The target is a bacterial type II PKS cyclase.

Target sequence: MHTTLIVARHLPGSEGEIARLFAASDATGLPAEIGVHTRKLFTFHDVYIHLVESPAPVGAAIDKAHGNPEFQRLSTALDAYIQPFAGSWGTAERASARQFYQWERGRGVVLAPQADPGR

Starting binder sequence: EFLLNMSKKELKQFEKDFKKLEKNPDDDEMFRNFLRKYFGGDDDSDESMARKAARLFARLAMDGDPNSKLLRILKNVPKMYMEFRRRQ

Computed backbone of the complex, before any changes:
């Protein structure tokens, strides 16, 4: 299972509106089209965190979904409440947090920075 | 509500007021007055007014409103509010 984290700023108090937009979209075929298994949304102060779990990486599918009118409408409506840190979203990869460490019980460290400067 | 039923003349005034905001991005009082004029009642907080603008934008985006000028302007209002709030 792959994990994608999209992190942005959000309009405080808009959690209900954001949830309604995703609930409507998630009731369609759009999650299956992109390959989304699980969606979780979090806030902390003015920070919006969007976690996706999927059997395969979804970045290319998300980028391709910009050609889908339903995705375009959702994405535009979400701009009411969510703003990227960099001033624009760019690709799904550029909008996503970069994972740089993973430890698993029984496996040990399974992801670390390439330079590993003080491990 | 008012913005959904604007005449062509009222829409032009809305556009003119918005262009002034674009030319004066650091003028917090001008932005607050803009929010009050178009999204406020006497008792609305800045955040309440910004949420009204955001809801209208999201509604127009989802419904496919053919008035692209209004949609384009409304796209920027929540963004401006988030910048304004950070300067508080």
């Amino acid at each position: 299972m792959h994990t994608t984290l999209i992190v942005a700023r959000h309009l405080p108090g808009s959690e209900g509106e954001i949830a309604r937009l995703f609930a409507a979209s998630d009731a369609t075929g759009l999650p299956a089209e992109i390959g989304v298994h699980t969606r979780k949304l979090f806030t902390f102060h003015d920070v919006y965190i969007h976690l996706v779990e999927s059997p395969a990486p979804v970045g290319a599918a998300i980028d391709k979904a910009h050609g889908n009118p339903e995705f375009q409408r959702l994405s535009t409506a979400l701009d009411a409440y969510i703003q990227p840190f960099a001033g624009s979203w760019g690709t799904a990869e550029r909008a996503s947090a970069r994972q740089f460490y993973q430890w698993e019980r029984g496996r040990g460290v399974v992801l670390a920075p390439q330079a590993d400067p003080g491990r | 509500e008012f913005l959904l039923n604007m005449s062509k003349k009222e829409l032009k005034q809305f556009e003119k007021d918005f262009k002034k905001l674009e030319k004066n991005p650091d003028d917090d009082e001008m932005f607050r007055n803009f929010l009050r004029k178009y999204f406020g009642g006497d008792d609305d907080s800045d955040e309440s007014m910004a949420r009204k603008a955001a809801r209208l934008f999201a509604r127009l985006a989802m419904d496919g409103d053919p008035n692209s000028k209004l949609l384009r302007i409304l796209k920027n209002v929540p963004k401006m509010y988030m910048e304004f709030r950070r300067r508080q």

All structures and binding changes here are computed predictions, not laboratory measurements.

## Histidine at 79

The first mutant has histidine in place of the binder's Lys79, a helix 4 residue that rests against target Gln83. With this substitution, the binder is predicted to bind better. His79 hydrogen-bonds to the backbone of target Asp79, which probably helps anchor the helix, and binder Lys75 gains contact with the same aspartate. His79 is carried forward.

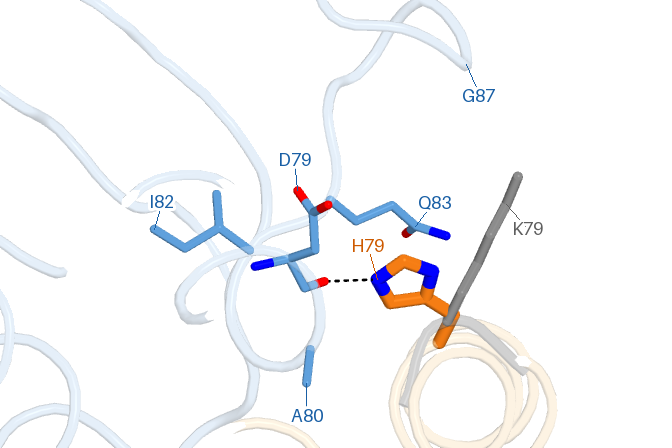
Lys79 (gray) to histidine (orange), with target residues in blue, including Asp79 and Gln83. In every panel, a dashed line is a polar contact in that particular model; the discussion ignores those that don't recur across predictions.

## Phenylalanine at 55

Phenylalanine goes in place of Arg55, which forms a salt bridge from binder helix 3 to target Glu17. Modelled binding is about equal to that of the best design so far. The ring still touches Glu17, suggesting that the charge pair is dispensable. Arg55 stays.

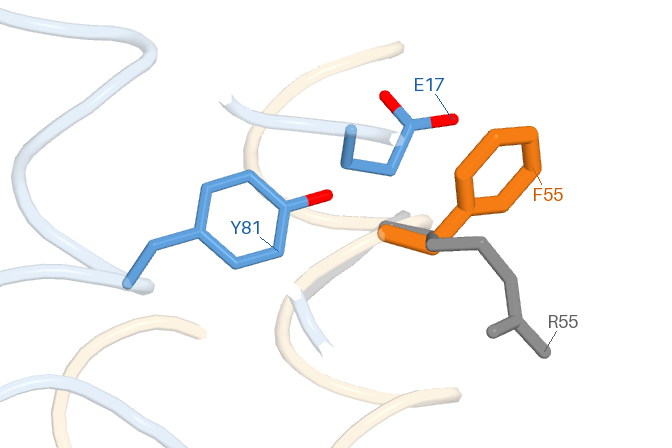
Arg55 to phenylalanine, with target Glu17 and Tyr81.

## Tyrosine at 75

This mutant has tyrosine in place of Lys75, on binder helix 4 against target Asp79. The predicted change in binding is a large decrease. The mutant cannot be placed reliably on the target, so contacts offer no explanation.

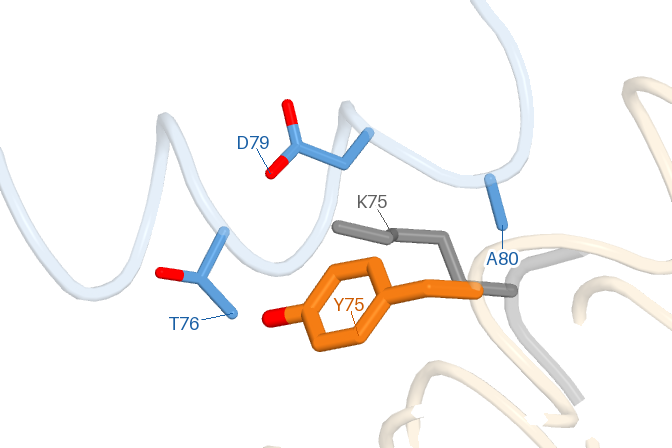
Lys75 to tyrosine, overlaid on the earlier design's pose, with target Thr76, Asp79 and Ala80.

## Arginine at 58

Next comes arginine in place of the binder's Ala58, which meets target Ala77 and Tyr81 from helix 3. If this substitution is made, weaker binding is expected. Arginine keeps Ala77 and reaches target Leu21 but loses Tyr81. A long, charged side chain probably suits this largely nonpolar patch poorly.

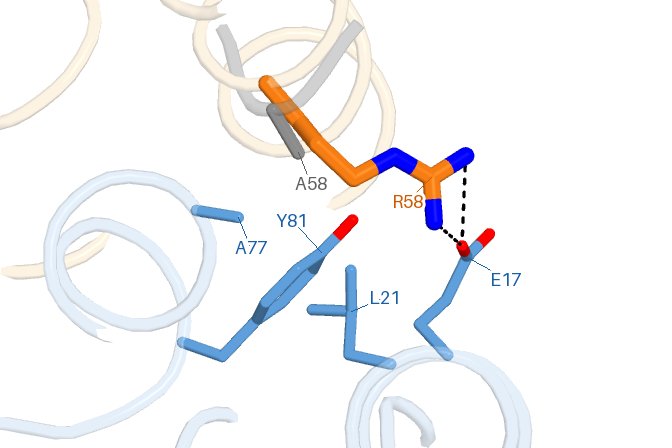
Ala58 to arginine, with target Leu21, Ala77 and Tyr81.

## Isoleucine at 47

Isoleucine in place of Glu47 alters a binder helix 3 contact with target Pro12. The prediction is impaired binding. Isoleucine touches target Leu11 instead, while binder Pro78 loses that leucine. The nonpolar side chain may disturb the fit along this loop.

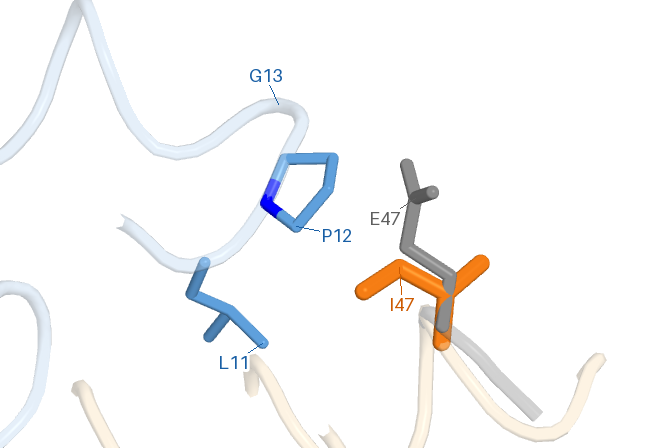
Glu47 to isoleucine, with target Leu11, Pro12 and Gly13.

## Serine at 78

In binder helix 4, serine stands in place of Pro78, which touches target Leu11 and Ala80. The computed effect is a decrease in binding. Serine hydrogen-bonds to the Ala80 backbone, apparently a poor exchange for nonpolar packing.

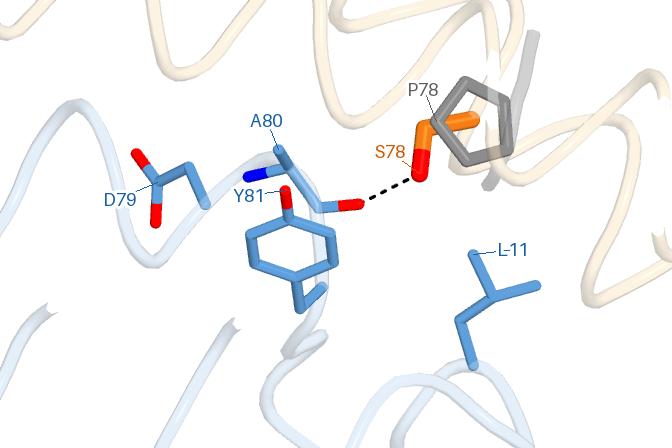
Pro78 to serine, with target Leu11 and Ala80.

## Asparagine at 79

Asparagine in place of the binder's His79 removes the ring bonded to the backbone of target Asp79. This mutant is predicted to bind worse. Asparagine only grazes target Gln83 and lacks the hydrogen bond, perhaps because its reach or geometry is unsuitable.

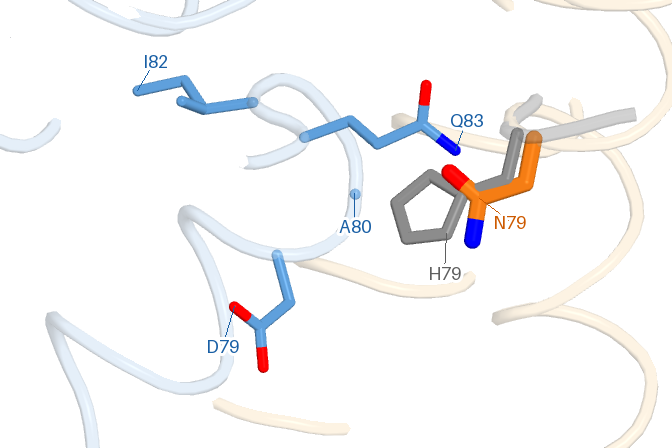
His79 to asparagine, with target Asp79 and Gln83.

## Glutamine at 57

Glutamine goes in place of Phe57, whose ring extends from binder helix 3 onto target Thr76 and Ala80. Modelling indicates impaired binding. Glutamine keeps Ala80 and hydrogen-bonds to the Thr76 backbone, but binder Glu47, Arg55 and Lys75 lose packing contacts. Removing the ring may shift how the binder sits.

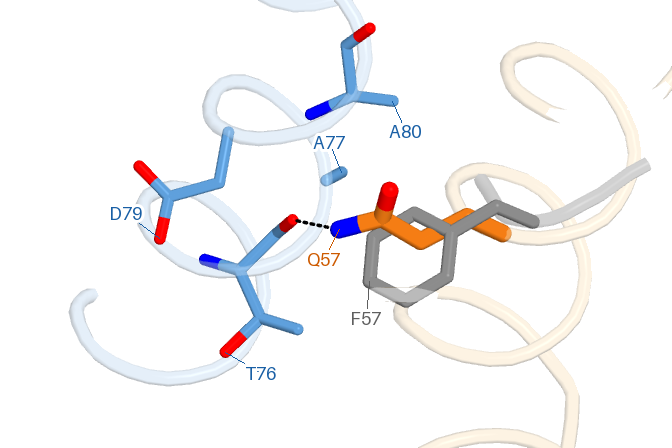
Phe57 to glutamine, with target Thr76 and Ala80.

## Valine at 51

This mutant carries valine in place of Arg51, on binder helix 3 against target Leu11 and Gly13. Predicted binding decreases. Valine touches the same two residues, so the contacts leave the loss unexplained.

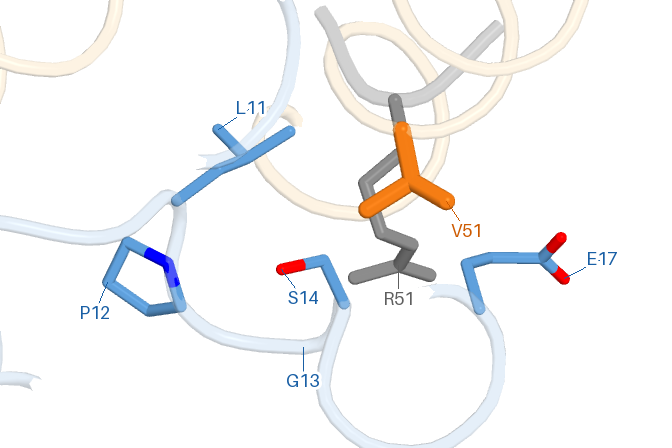
Arg51 to valine, with target Leu11, Gly13 and Glu17.

## Aspartate at 79

Aspartate is tried in place of the binder's His79, the hydrogen-bond partner of the target's Asp79 backbone. With this substitution, the binder is expected to bind worse. The bond disappears, leaving a faint contact with target Gln83. Charged aspartate cannot donate a hydrogen bond and may also be repelled by target Asp79. Together with lysine and asparagine, it suggests that histidine's advantage lies in that bond.

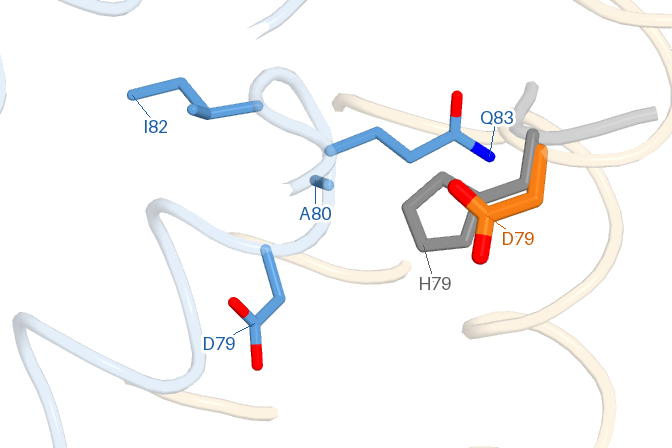
His79 to aspartate, with target Asp79 and Gln83.

## Glutamate at 86

Glutamate in place of Arg86 reverses a charge on binder helix 4 that lies against the likewise positive target Arg9. The model predicts impaired binding. Glutamate forms a salt bridge with Arg9 but sits near the negative target Asp46, and binder Pro78 and Met82 lose target Leu11 and Gln83, respectively. These costs may outweigh the new bridge.

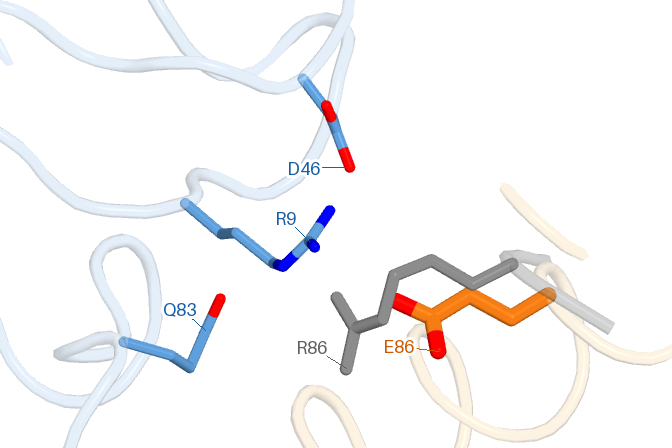
Arg86 to glutamate, with target Arg9, Asp46 and Gln83.

## Valine at 61

In binder helix 3, valine goes in place of Ala61, which just brushes target Thr76. The computed change is a large increase in binding. Valine nestles against target Arg73, Thr76 and Ala77, its two extra carbons probably filling space that alanine leaves empty. Val61 joins His79 in the best design so far.

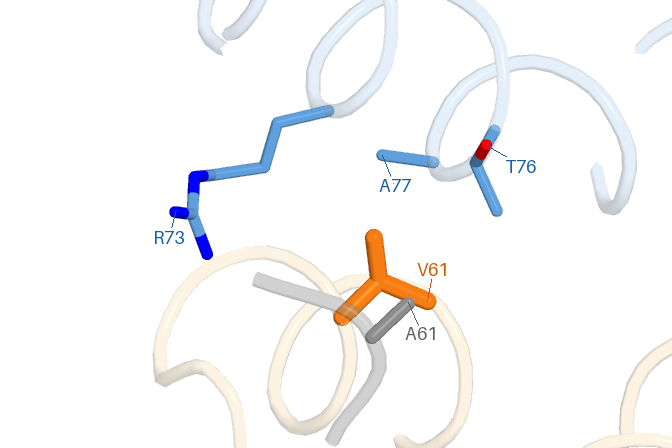
Ala61 to valine, with target Arg73, Thr76 and Ala77.

## Histidine at 57

Histidine in place of the binder's Phe57 changes the ring lying on target Thr76 and Ala80. If this substitution is made, better binding is predicted. His57 keeps only Ala80, while binder His79 gains a hydrogen bond to the backbone of target Ile82. A smaller ring may let the binder settle while giving support that flexible glutamine cannot, although the glutamine mutant lacks Val61. His57 is carried forward.

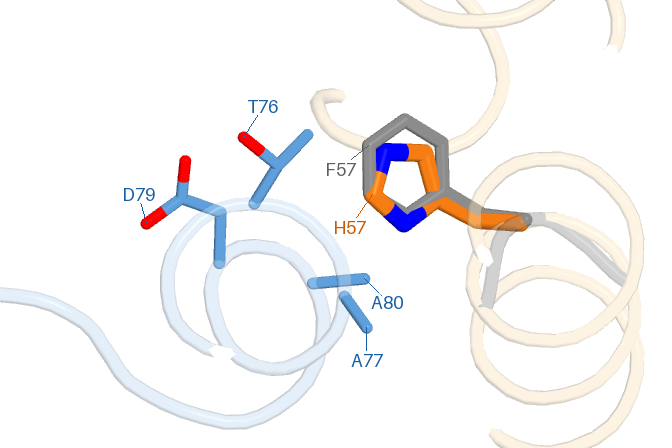
Phe57 to histidine, with target Thr76 and Ala80.

## Leucine at 18

Leucine stands in place of Phe18, a binder helix 1 residue with no consistent target contact. Modelled binding is greatly impaired. Leucine makes no lasting contact either, yet binder His79 loses its bond to target Ile82. The effect is probably indirect, perhaps through the binder's own fold.

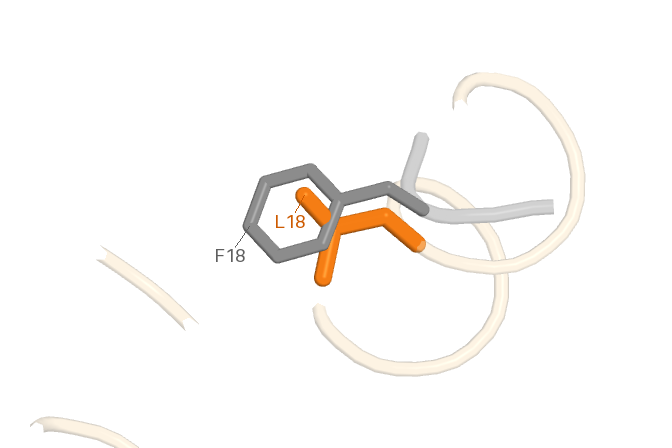
Phe18 to leucine, with no target residue near enough to draw.

## Glutamine at 47

Glutamine in place of the binder's Glu47 removes a charge next to target Pro12. Predicted binding shows essentially no change. Glutamine keeps Pro12 and hydrogen-bonds to its backbone, while binder Arg51 gains a hydrogen bond to target Gly13 and a salt bridge to target Glu17. Given the isoleucine result, a polar side chain reaching Pro12 may matter more than charge. Glu47 stays.

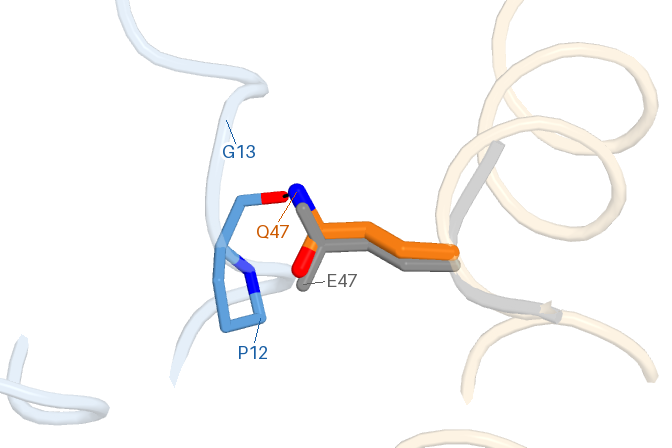
Glu47 to glutamine, with target Pro12 and Gly13.

## Alanine at 78

Alanine goes in place of the binder's Pro78, which contacts target Leu11 and Ala80. This mutant is expected to bind about equally well. Alanine loses Leu11 but, unlike serine, preserves nonpolar packing with Ala80, which may be the more important contact. Pro78 stays.

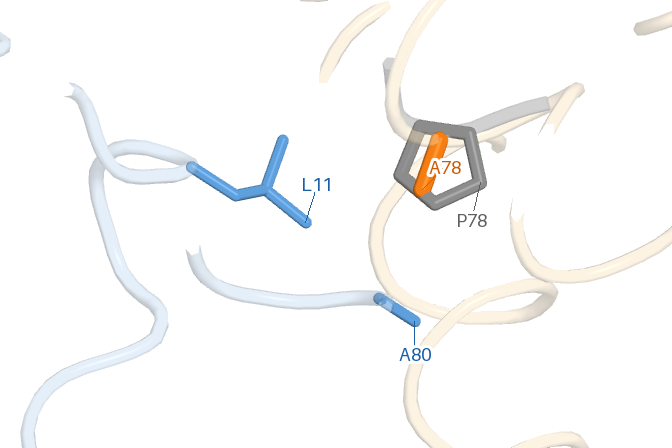
Pro78 to alanine, with target Leu11 and Ala80.

## Leucine at 51

This mutant has leucine in place of the binder's Arg51, which lies along target Leu11 and Gly13. The prediction is roughly unaltered binding. Leucine keeps both contacts and adds target Ser14. It may mimic arginine's hydrocarbon stem better than the shorter valine does, though the two mutants also differ at positions 57 and 61. Arg51 stays.

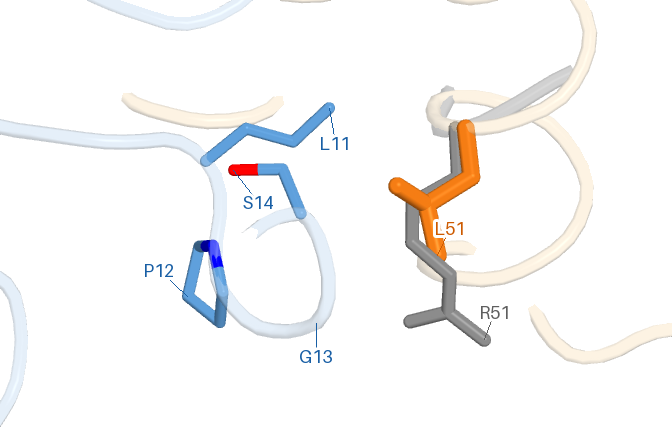
Arg51 to leucine, with target Leu11, Gly13 and Ser14.

## The resulting design

The best design overall combines His57, Val61 and His79, and is predicted to bind far better than the starting binder, with a confidently modelled interface.

Final sequence: EFLLNMSKKELKQFEKDFKKLEKNPDDDEMFRNFLRKYFGGDDDSDESMARKAARLHARLVMDGDPNSKLLRILKNVPHMYMEFRRRQ

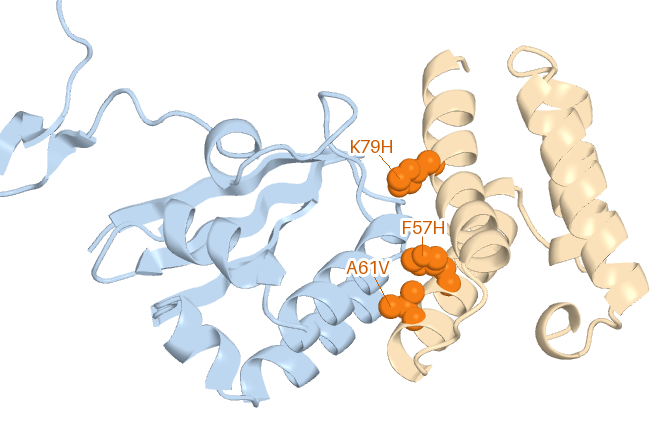
The final complex, with the target pale blue, the binder pale orange and the substituted side chains as orange spheres.

The predictions favor a binder whose helices 3 and 4 cover two stretches of the target, Arg73 to Gln83 and the loop from Arg9 to Gly13. On the binder, they favor compact, nonpolar valine at 61, a small ring at 57, and histidine at 79 to hydrogen-bond with the target backbone. Position 58 is best kept small, 78 small and nonpolar, and 47 polar, while 51 accepts arginine or leucine and 55 arginine or phenylalanine. Binder Ala54, Met62, Tyr81, Met82 and Arg85 also line the interface but remain untested.

Predicted binding suffers with arginine at 58, isoleucine at 47, valine at 51, glutamine at 57, serine at 78, asparagine or aspartate at 79, or glutamate at 86, even where a new hydrogen bond or salt bridge appears. The predictions weigh most heavily against tyrosine in place of Lys75 and, away from the interface, leucine in place of Phe18.